User: The target is a DUF4259 domain-containing protein from Corynebacterium, or possibly one domain of it: MSGWEAEVFEVESNIDLLDELADLDSESIVEEVSDLVRIAAEQGAQAEEQDNAQLAATLLAIWAGAPFSDRELAQDYPFILGLRGRGEEDIREIAAGLLEQVESDEDLDAYIEALS

The starting nanobody is: QVQLVESGGGLVQAGGSLRLSCAASGYTFSIVVVGWYRQAPGKERELVAGIAIRNGKTYYADSVKGRFTISRDNAKNTVYLQMNSLKPEDTAVYYCAADVDGPVFEEYWGQGTQVTVSS

Predicted structure:
């Protein structure tokens, strides 16, 4: 497990976001995740909105091939692994840019590389 | 290692039903999520449905919601896809895939089973 995975998925507002996504069909999940990234890049984000944008960018990275290791989250939110291949190229590029700006001691290279 | 074998495909008329099976063998206790995917000629493979093996949580593509049901029989290490109200656009090769626990999740794929829905 990367330190970034532990950091981003343990944020309370991000667990709340996963619960909201779990009520959607797969197409709506991808659209909501993409919108969170696009809005944060265009308008900026702080506090809870920044946390959610970082989770959304991380989900896009996982769907693009970044590693994931949390068994309990995979069981509770099977779409984390199930939507592999989803995410348009332009949104992936924006997501990579958001992750490049993250202020964390953790290494995000695997996620940024998957998005590129 | 994990091996997956799909079965139950075939030719069916529109409005009909089929049940697909995905039988798992090998280190099956390490399987966490199983998904059904389909690929029509000239199209990209797409998600149909998925299920978390231990808690039974599911998710579906919008195009099949209400018509298809994913389920599991843990005693048989088998995941099913019940396909009702079939349409010609459901014609595809159907694959099951398993997400297997390890240092990171790895995915394993079956070889696929053909479903053809005629009008």
């Amino acid at each position: 497990m990367s330190g970034w995975e532990a950091e981003v998925f343990e944020v309370e507002s991000n667990i709340d976001l996963l619960d909201e996504l779990a009520d959607l069909d797969s197409e709506s999940i991808v659209e909501e995740v993409s919108d969170l990234v696009r809005i944060a890049a265009e308008q900026g984000a702080q506090a809870e909105e920044q946390d959610n944008a970082q989770l959304a960018a991380t989900l896009l990275a996982i769907w693009a091939g970044a590693p994931f290791s949390d068994r309990e989250l995979a069981q509770d939110y099977p779409f984390i692994l199930g939507l592999r291949g989803r995410g348009e190229e332009d949104i992936r590029e924006i997501a990579a840019g958001l992750l490049e700006q993250v202020e964390s001691d953790e290494d995000l290279d695997a996620y940024i590389e998957a998005l590129s | 290692q994990v091996q997956l074998v799909e079965s139950g495909g075939g030719l069916v008329q529109a409005g009909g039903s089929l049940r697909l099976s995905c039988a798992a063998s090998g280190y099956t206790f390490s399987i966490v999520v199983v998904g059904w995917y389909r690929q029509a000629p000239g199209k990209e493979r797409e998600l149909v449905a998925g299920i978390a093996i231990r808690n039974g949580k599911t998710y579906y593509a919008d195009s099949v919601k209400g018509r298809f049901t994913i389920s599991r029989d843990n005693a048989k290490n088998t995941v099913y896809l019940q396909m009702n109200s079939l349409k010609p656009e459901d014609t595809a090769v159907y694959y099951c895939a398993a997400d297997v626990d390890g240092p990171v999740f790895e995915e394993y794929w079956g070889q696929g089973t053909q479903v053809t829905v005629s009008s």

Where do they meet?

Advisor: The site spans target residues 24–27 and much of 67–88, a mix of helices and loops. Numbering is sequential along each chain, not by an antibody scheme. Structures and effects on binding all come from computation, with nothing measured. Each mutant is built on and compared with the incumbent, the best design so far.

User: What does Y59→S + F105→N do to the nanobody?

Advisor: Y59 in CDR2 rests on target P78, F79 and G82. F105 in CDR3 touches target F68, S69, R71, A74 and L81, and pairs backbones with F68. The mutant is predicted to bind far more weakly. No reliable pose emerges, plausibly because two broad rings give way to small polar groups.

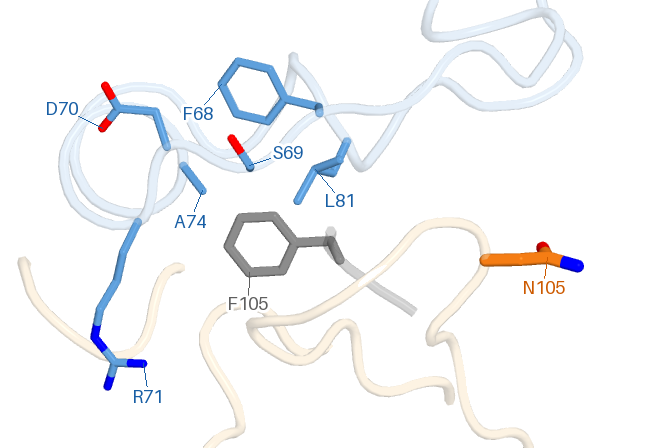
F105→N overlaid on the earlier pose near target F68, A74 and L81, with the old side chain gray, the new orange and the target blue. Only one of the repeated predictions is pictured each time, with dashes for its possible hydrogen bonds; some don't hold up in repeat predictions, and the text doesn't count them.

User: And D99→V + F105→L?

Advisor: D99 in CDR3 touches target L81 and forms a salt bridge with R84; F105 covers the patch around F68. This pair is computed to be unfavorable. The pose shifts, V99 loses the bridge, and L105 reaches only F68 and S69, without the backbone bond. Either loss could matter.

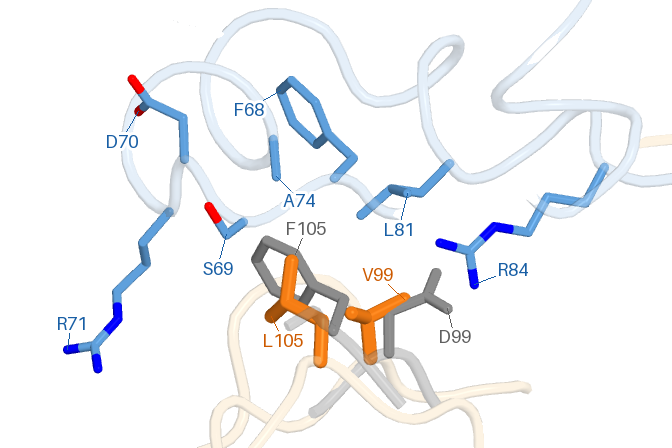
D99→V + F105→L with target F68, S69, L81 and R84.

User: What about V104→I + E107→D?

Advisor: Both are in CDR3, where V104 touches target P67 and E107 pairs with target R84. Affinity is expected to fall sharply. The placement becomes uncertain, so contacts cannot explain why such conservative changes cost so much.

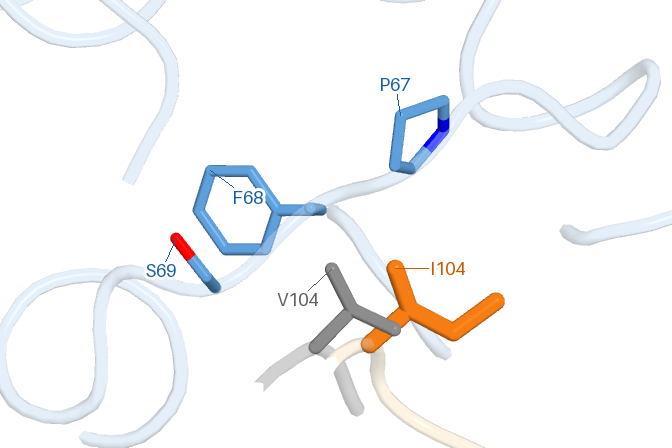
V104→I beside target P67, F68 and S69.

User: How does V33→W fare?

Advisor: V33 in CDR1 lies against target P78. Tryptophan is predicted to destabilize the complex greatly. There is no dependable pose; perhaps the large ring does not fit among its present neighbors.

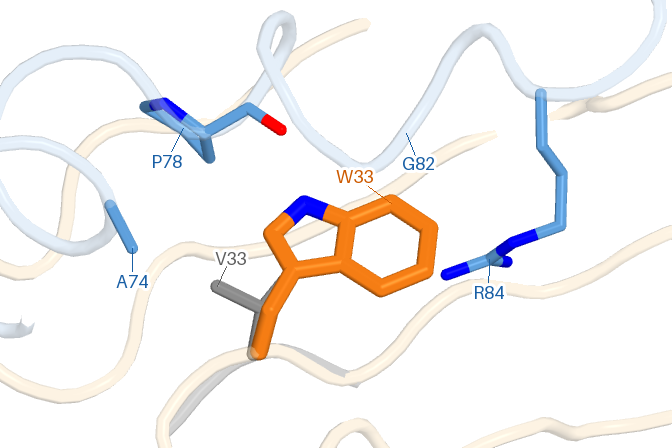
V33→W overlaid on the earlier pose near target P78 and G82.

User: N55→D + D101→V?

Advisor: N55 in CDR2 hydrogen-bonds to target D76 and the Q75 backbone, while D101 in CDR3 bridges to target R71. The mutant is far inferior by the score. Its pose is unresolved, but an acid near D76 and a lost charge pair are both plausible causes.

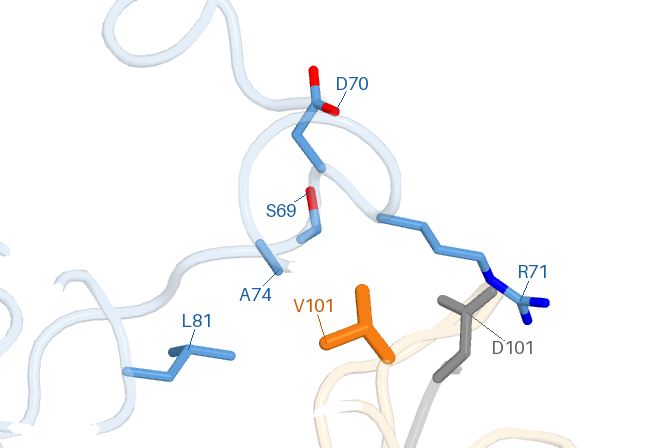
D101→V near target D70 and R71.

User: What happens with V104→L?

Advisor: Valine's only partner here is target P67. Leucine is computed to be highly unfavorable. No convincing complex forms in the model. Together with the isoleucine mutant, this suggests little tolerance for extra bulk.

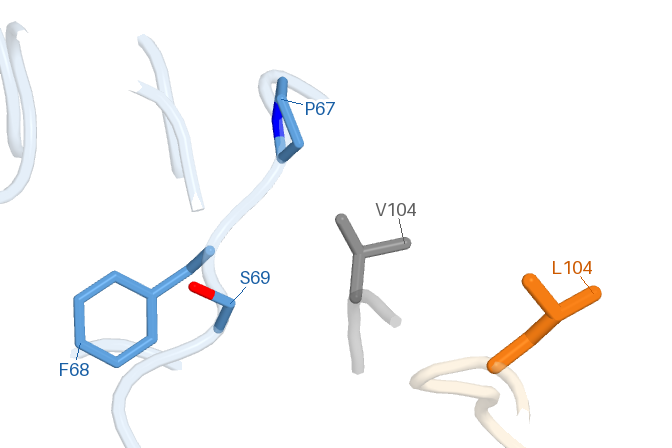
V104→L overlaid on the earlier pose beside target P67 and F68.

User: And S30→N + P103→L?

Advisor: S30 in CDR1 has no lasting target contact, and P103 in CDR3 just grazes target S69. Much weaker binding is predicted. No pose is trustworthy, and the old contacts explain little, though proline may help shape the loop.

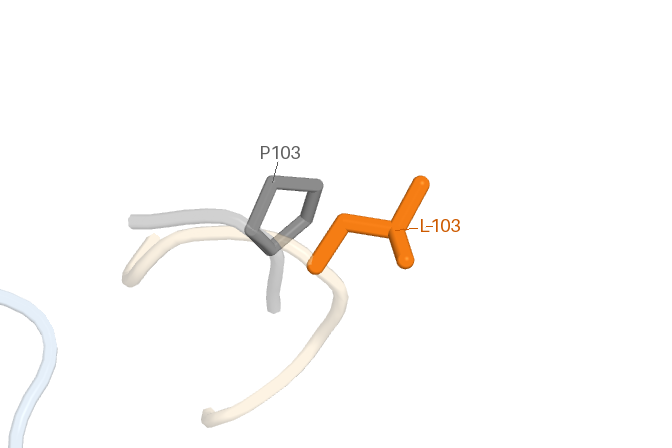
P103→L, with no target residue close enough to draw.

User: What about D99→E + E107→R?

Advisor: Both acids pair with target R84, and D99 also touches L81. The mutant is expected to enhance affinity greatly and becomes the incumbent. E99 keeps both contacts, R107 hydrogen-bonds to the target's L81 and G82 backbone, and binder F105 gains a backbone bond to R84. One longer acid may suffice for R84, leaving arginine to donate bonds to carbonyls, but neither mutation is isolated.

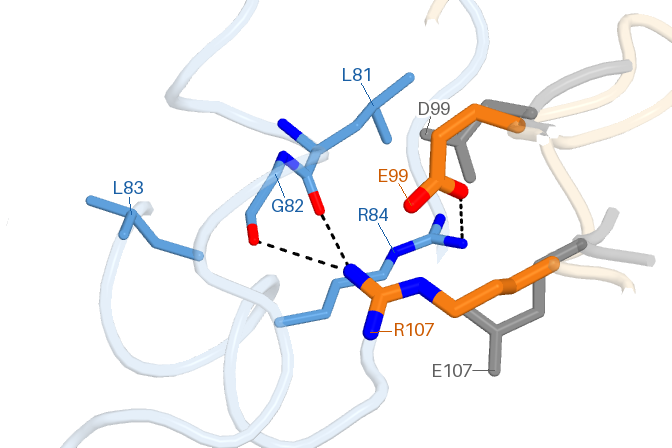
D99→E + E107→R with target L81, G82 and R84.

User: How does N55→Y + F105→L compare?

Advisor: N55 now bonds only to the target's Q75 backbone, and F105 still spans the patch from F68 to L81. The pair is predicted to destabilize the complex substantially. Y55 trades its backbone bond for one to target E72, and L105 misses R71 and A74. Leucine may be too small, although tyrosine could share the blame.

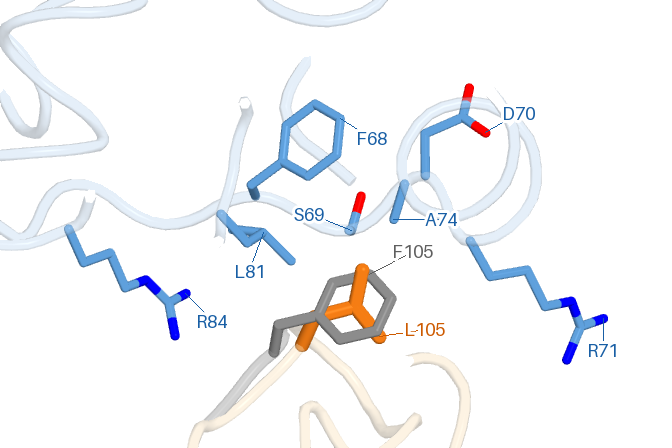
F105→L among target F68, R71, A74 and L81.

User: A52→V?

Advisor: A52 in CDR2 sits against target Q75 and P78. By the score, valine is far inferior. The pose shifts, V52 retains only P78, and binder V32 and V33 lose R71 and P78 respectively. In these surroundings, the added bulk seems to dislodge the nanobody.

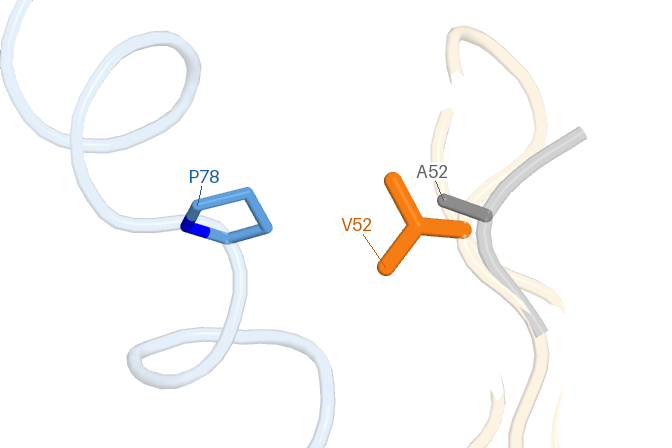
A52→V beside target P78, with the old binder laid onto the new pose.

User: What does V33→W do in this incumbent?

Advisor: V33 still touches target P78. The change is expected to reduce affinity steeply. W33 reaches P78 and G82, but binder V32, A52 and K57 lose their packing against R71, Q75 and D76 respectively, so the ring may unsettle its current neighbors.

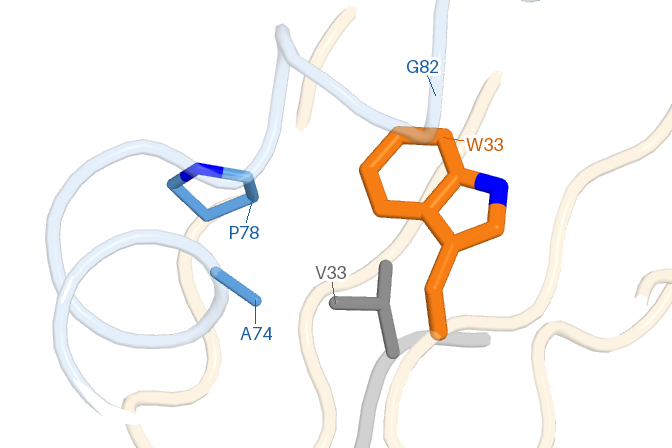
V33→W near target A74, P78 and G82.

User: And Y59→E?

Advisor: Y59 covers target P78, F79 and G82. The mutant is predicted to bind more weakly. E59 touches F79 and bonds to its backbone, but P78 loses contact with binder positions 52, 57 and 59. Glutamate probably cannot replace the ring's broad surface.

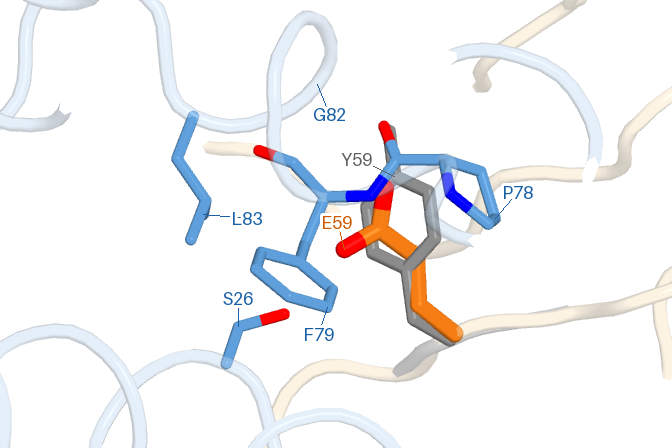
Y59→E with target P78, F79 and G82.

User: What about S30→K?

Advisor: S30 holds no persistent contact with the target. Predicted affinity is essentially unchanged, and the incumbent stays. Lysine finds no steady partner either, which likely explains the indifference.

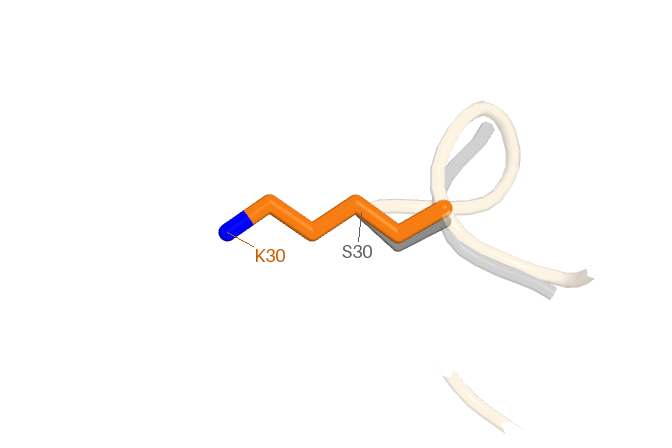
S30→K, with no target residue near enough to show.

User: F105→H + R107→D?

Advisor: F105 occupies its patch around target F68, and R107 bonds to the L81 and G82 backbone. This combination is computed to be very unfavorable. The model settles on no clear pose. Histidine is more polar than phenylalanine, and aspartate cannot donate bonds to carbonyls, so both are suspect.

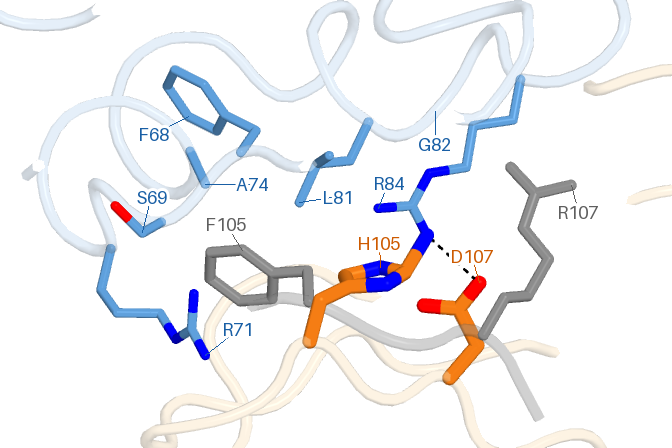
F105→H + R107→D near target F68, L81, G82 and R84.

User: How does D101→E fare?

Advisor: D101 forms a salt bridge with target R71. Glutamate is predicted to stabilize the complex and joins the incumbent. It keeps the bridge and also lies against R71, presumably thanks to its extra methylene.

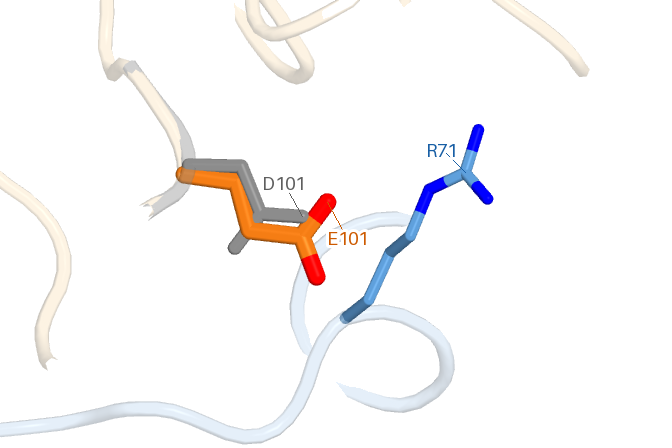
D101→E beside target R71.

User: And K57→S?

Advisor: K57 in CDR2 touches target D76 and P78 and pairs its charge with D76. Serine is inferior by the score. Only the P78 contact survives, suggesting that lysine's reach or charge is useful here.

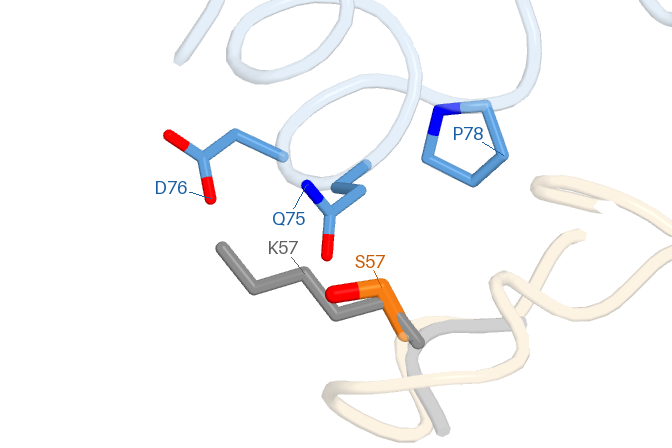
K57→S with target Q75, D76 and P78.

User: What about A52→P + R107→H?

Advisor: A52 touches target Q75 and P78, and R107 now bonds to the backbone of L81 only. A large drop in affinity is expected. P52 has no steady contact, while H107 rests against target R84 without the L81 bond. Binder V33, R54 and N55 also lose contacts, so proline may distort CDR2, though its share is uncertain.

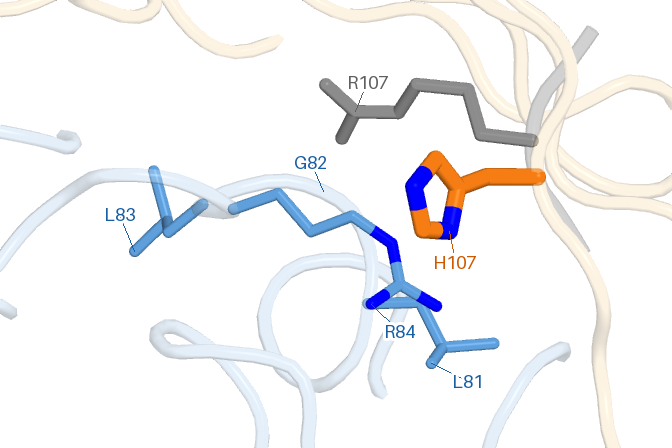
R107→H near target L81, G82 and R84.

User: V33→W + A52→V?

Advisor: V33 and A52 both touch target P78, and A52 also meets Q75. The mutant is predicted to bind more tightly and becomes the incumbent. W33 sits against G82, V52 holds Q75 and P78, and binder Y59 gains a bond to D25, although K57 loses its D76 bridge. Each mutation was computed to be very unfavorable alone, so they may fit only together, with valine covering P78 as tryptophan turns to G82. The background now also includes E101, which could contribute.

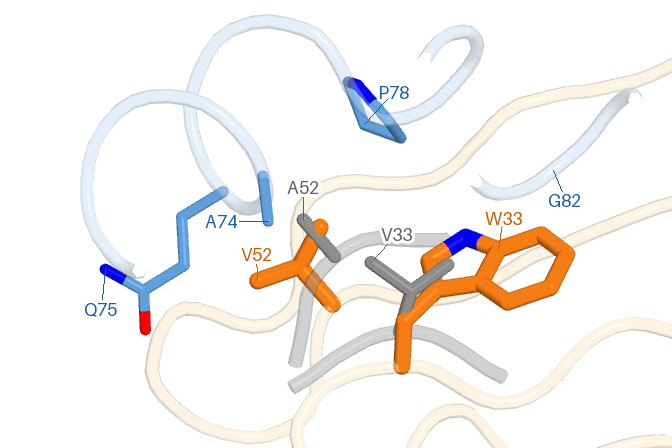
V33→W + A52→V with target Q75, P78 and G82.

User: And V32→L + F105→D?

Advisor: V32 in CDR1 only brushes target Q75, while F105 retains its wide patch. Binding is predicted to weaken drastically. No credible pose remains. A charge in that partly nonpolar patch is a likely cause, though leucine's effect cannot be separated.

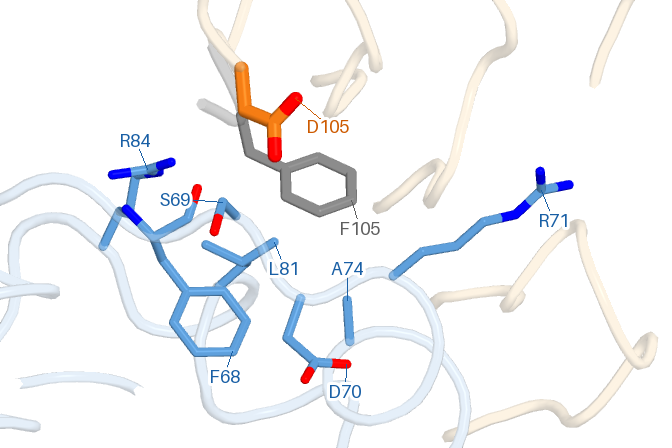
F105→D overlaid on the earlier pose near target F68, A74 and L81.

User: Which design comes out best overall?

Advisor: The one carrying V33→W + A52→V + D99→E + D101→E + E107→R. It is far superior to the start by the score, with a confidently modelled interface. Its sequence is: QVQLVESGGGLVQAGGSLRLSCAASGYTFSIVWVGWYRQAPGKERELVAGIVIRNGKTYYADSVKGRFTISRDNAKNTVYLQMNSLKPEDTAVYYCAAEVEGPVFERYWGQGTQVTVSS

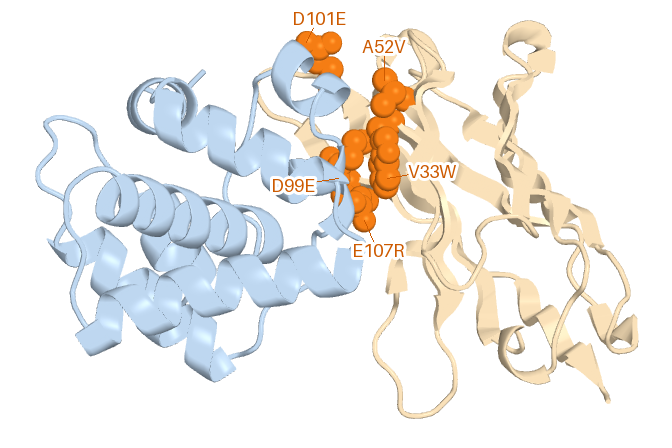
The final complex, with the target pale blue, the binder pale orange and side chains that differ from the start as orange spheres.

User: So what does this target want from a binder?

Advisor: In CDR3, the predictions favor phenylalanine at 105, spread across target F68, S69, R71, A74 and L81. Every mutant replacing it is computed to be unfavorable, though each carries a second mutation. They also favor glutamate at 101 for target R71, glutamate at 99 for target R84 together with arginine at 107 for the L81 backbone, and a compact valine at 104 against P67.

Along the target's stretch from Q75 to G82, they favor binder W33 and V52 as a pair, plus a long lysine at 57 near D76. Tyrosine is preferred at 59, where it ends up bonding to target D25 and S26.

The predictions argue against enlarging 104, shrinking 57, putting small or acidic residues at 59, or introducing W33 or V52 alone. Removing P103 and placing proline at 52 look risky too, on evidence from double mutants only.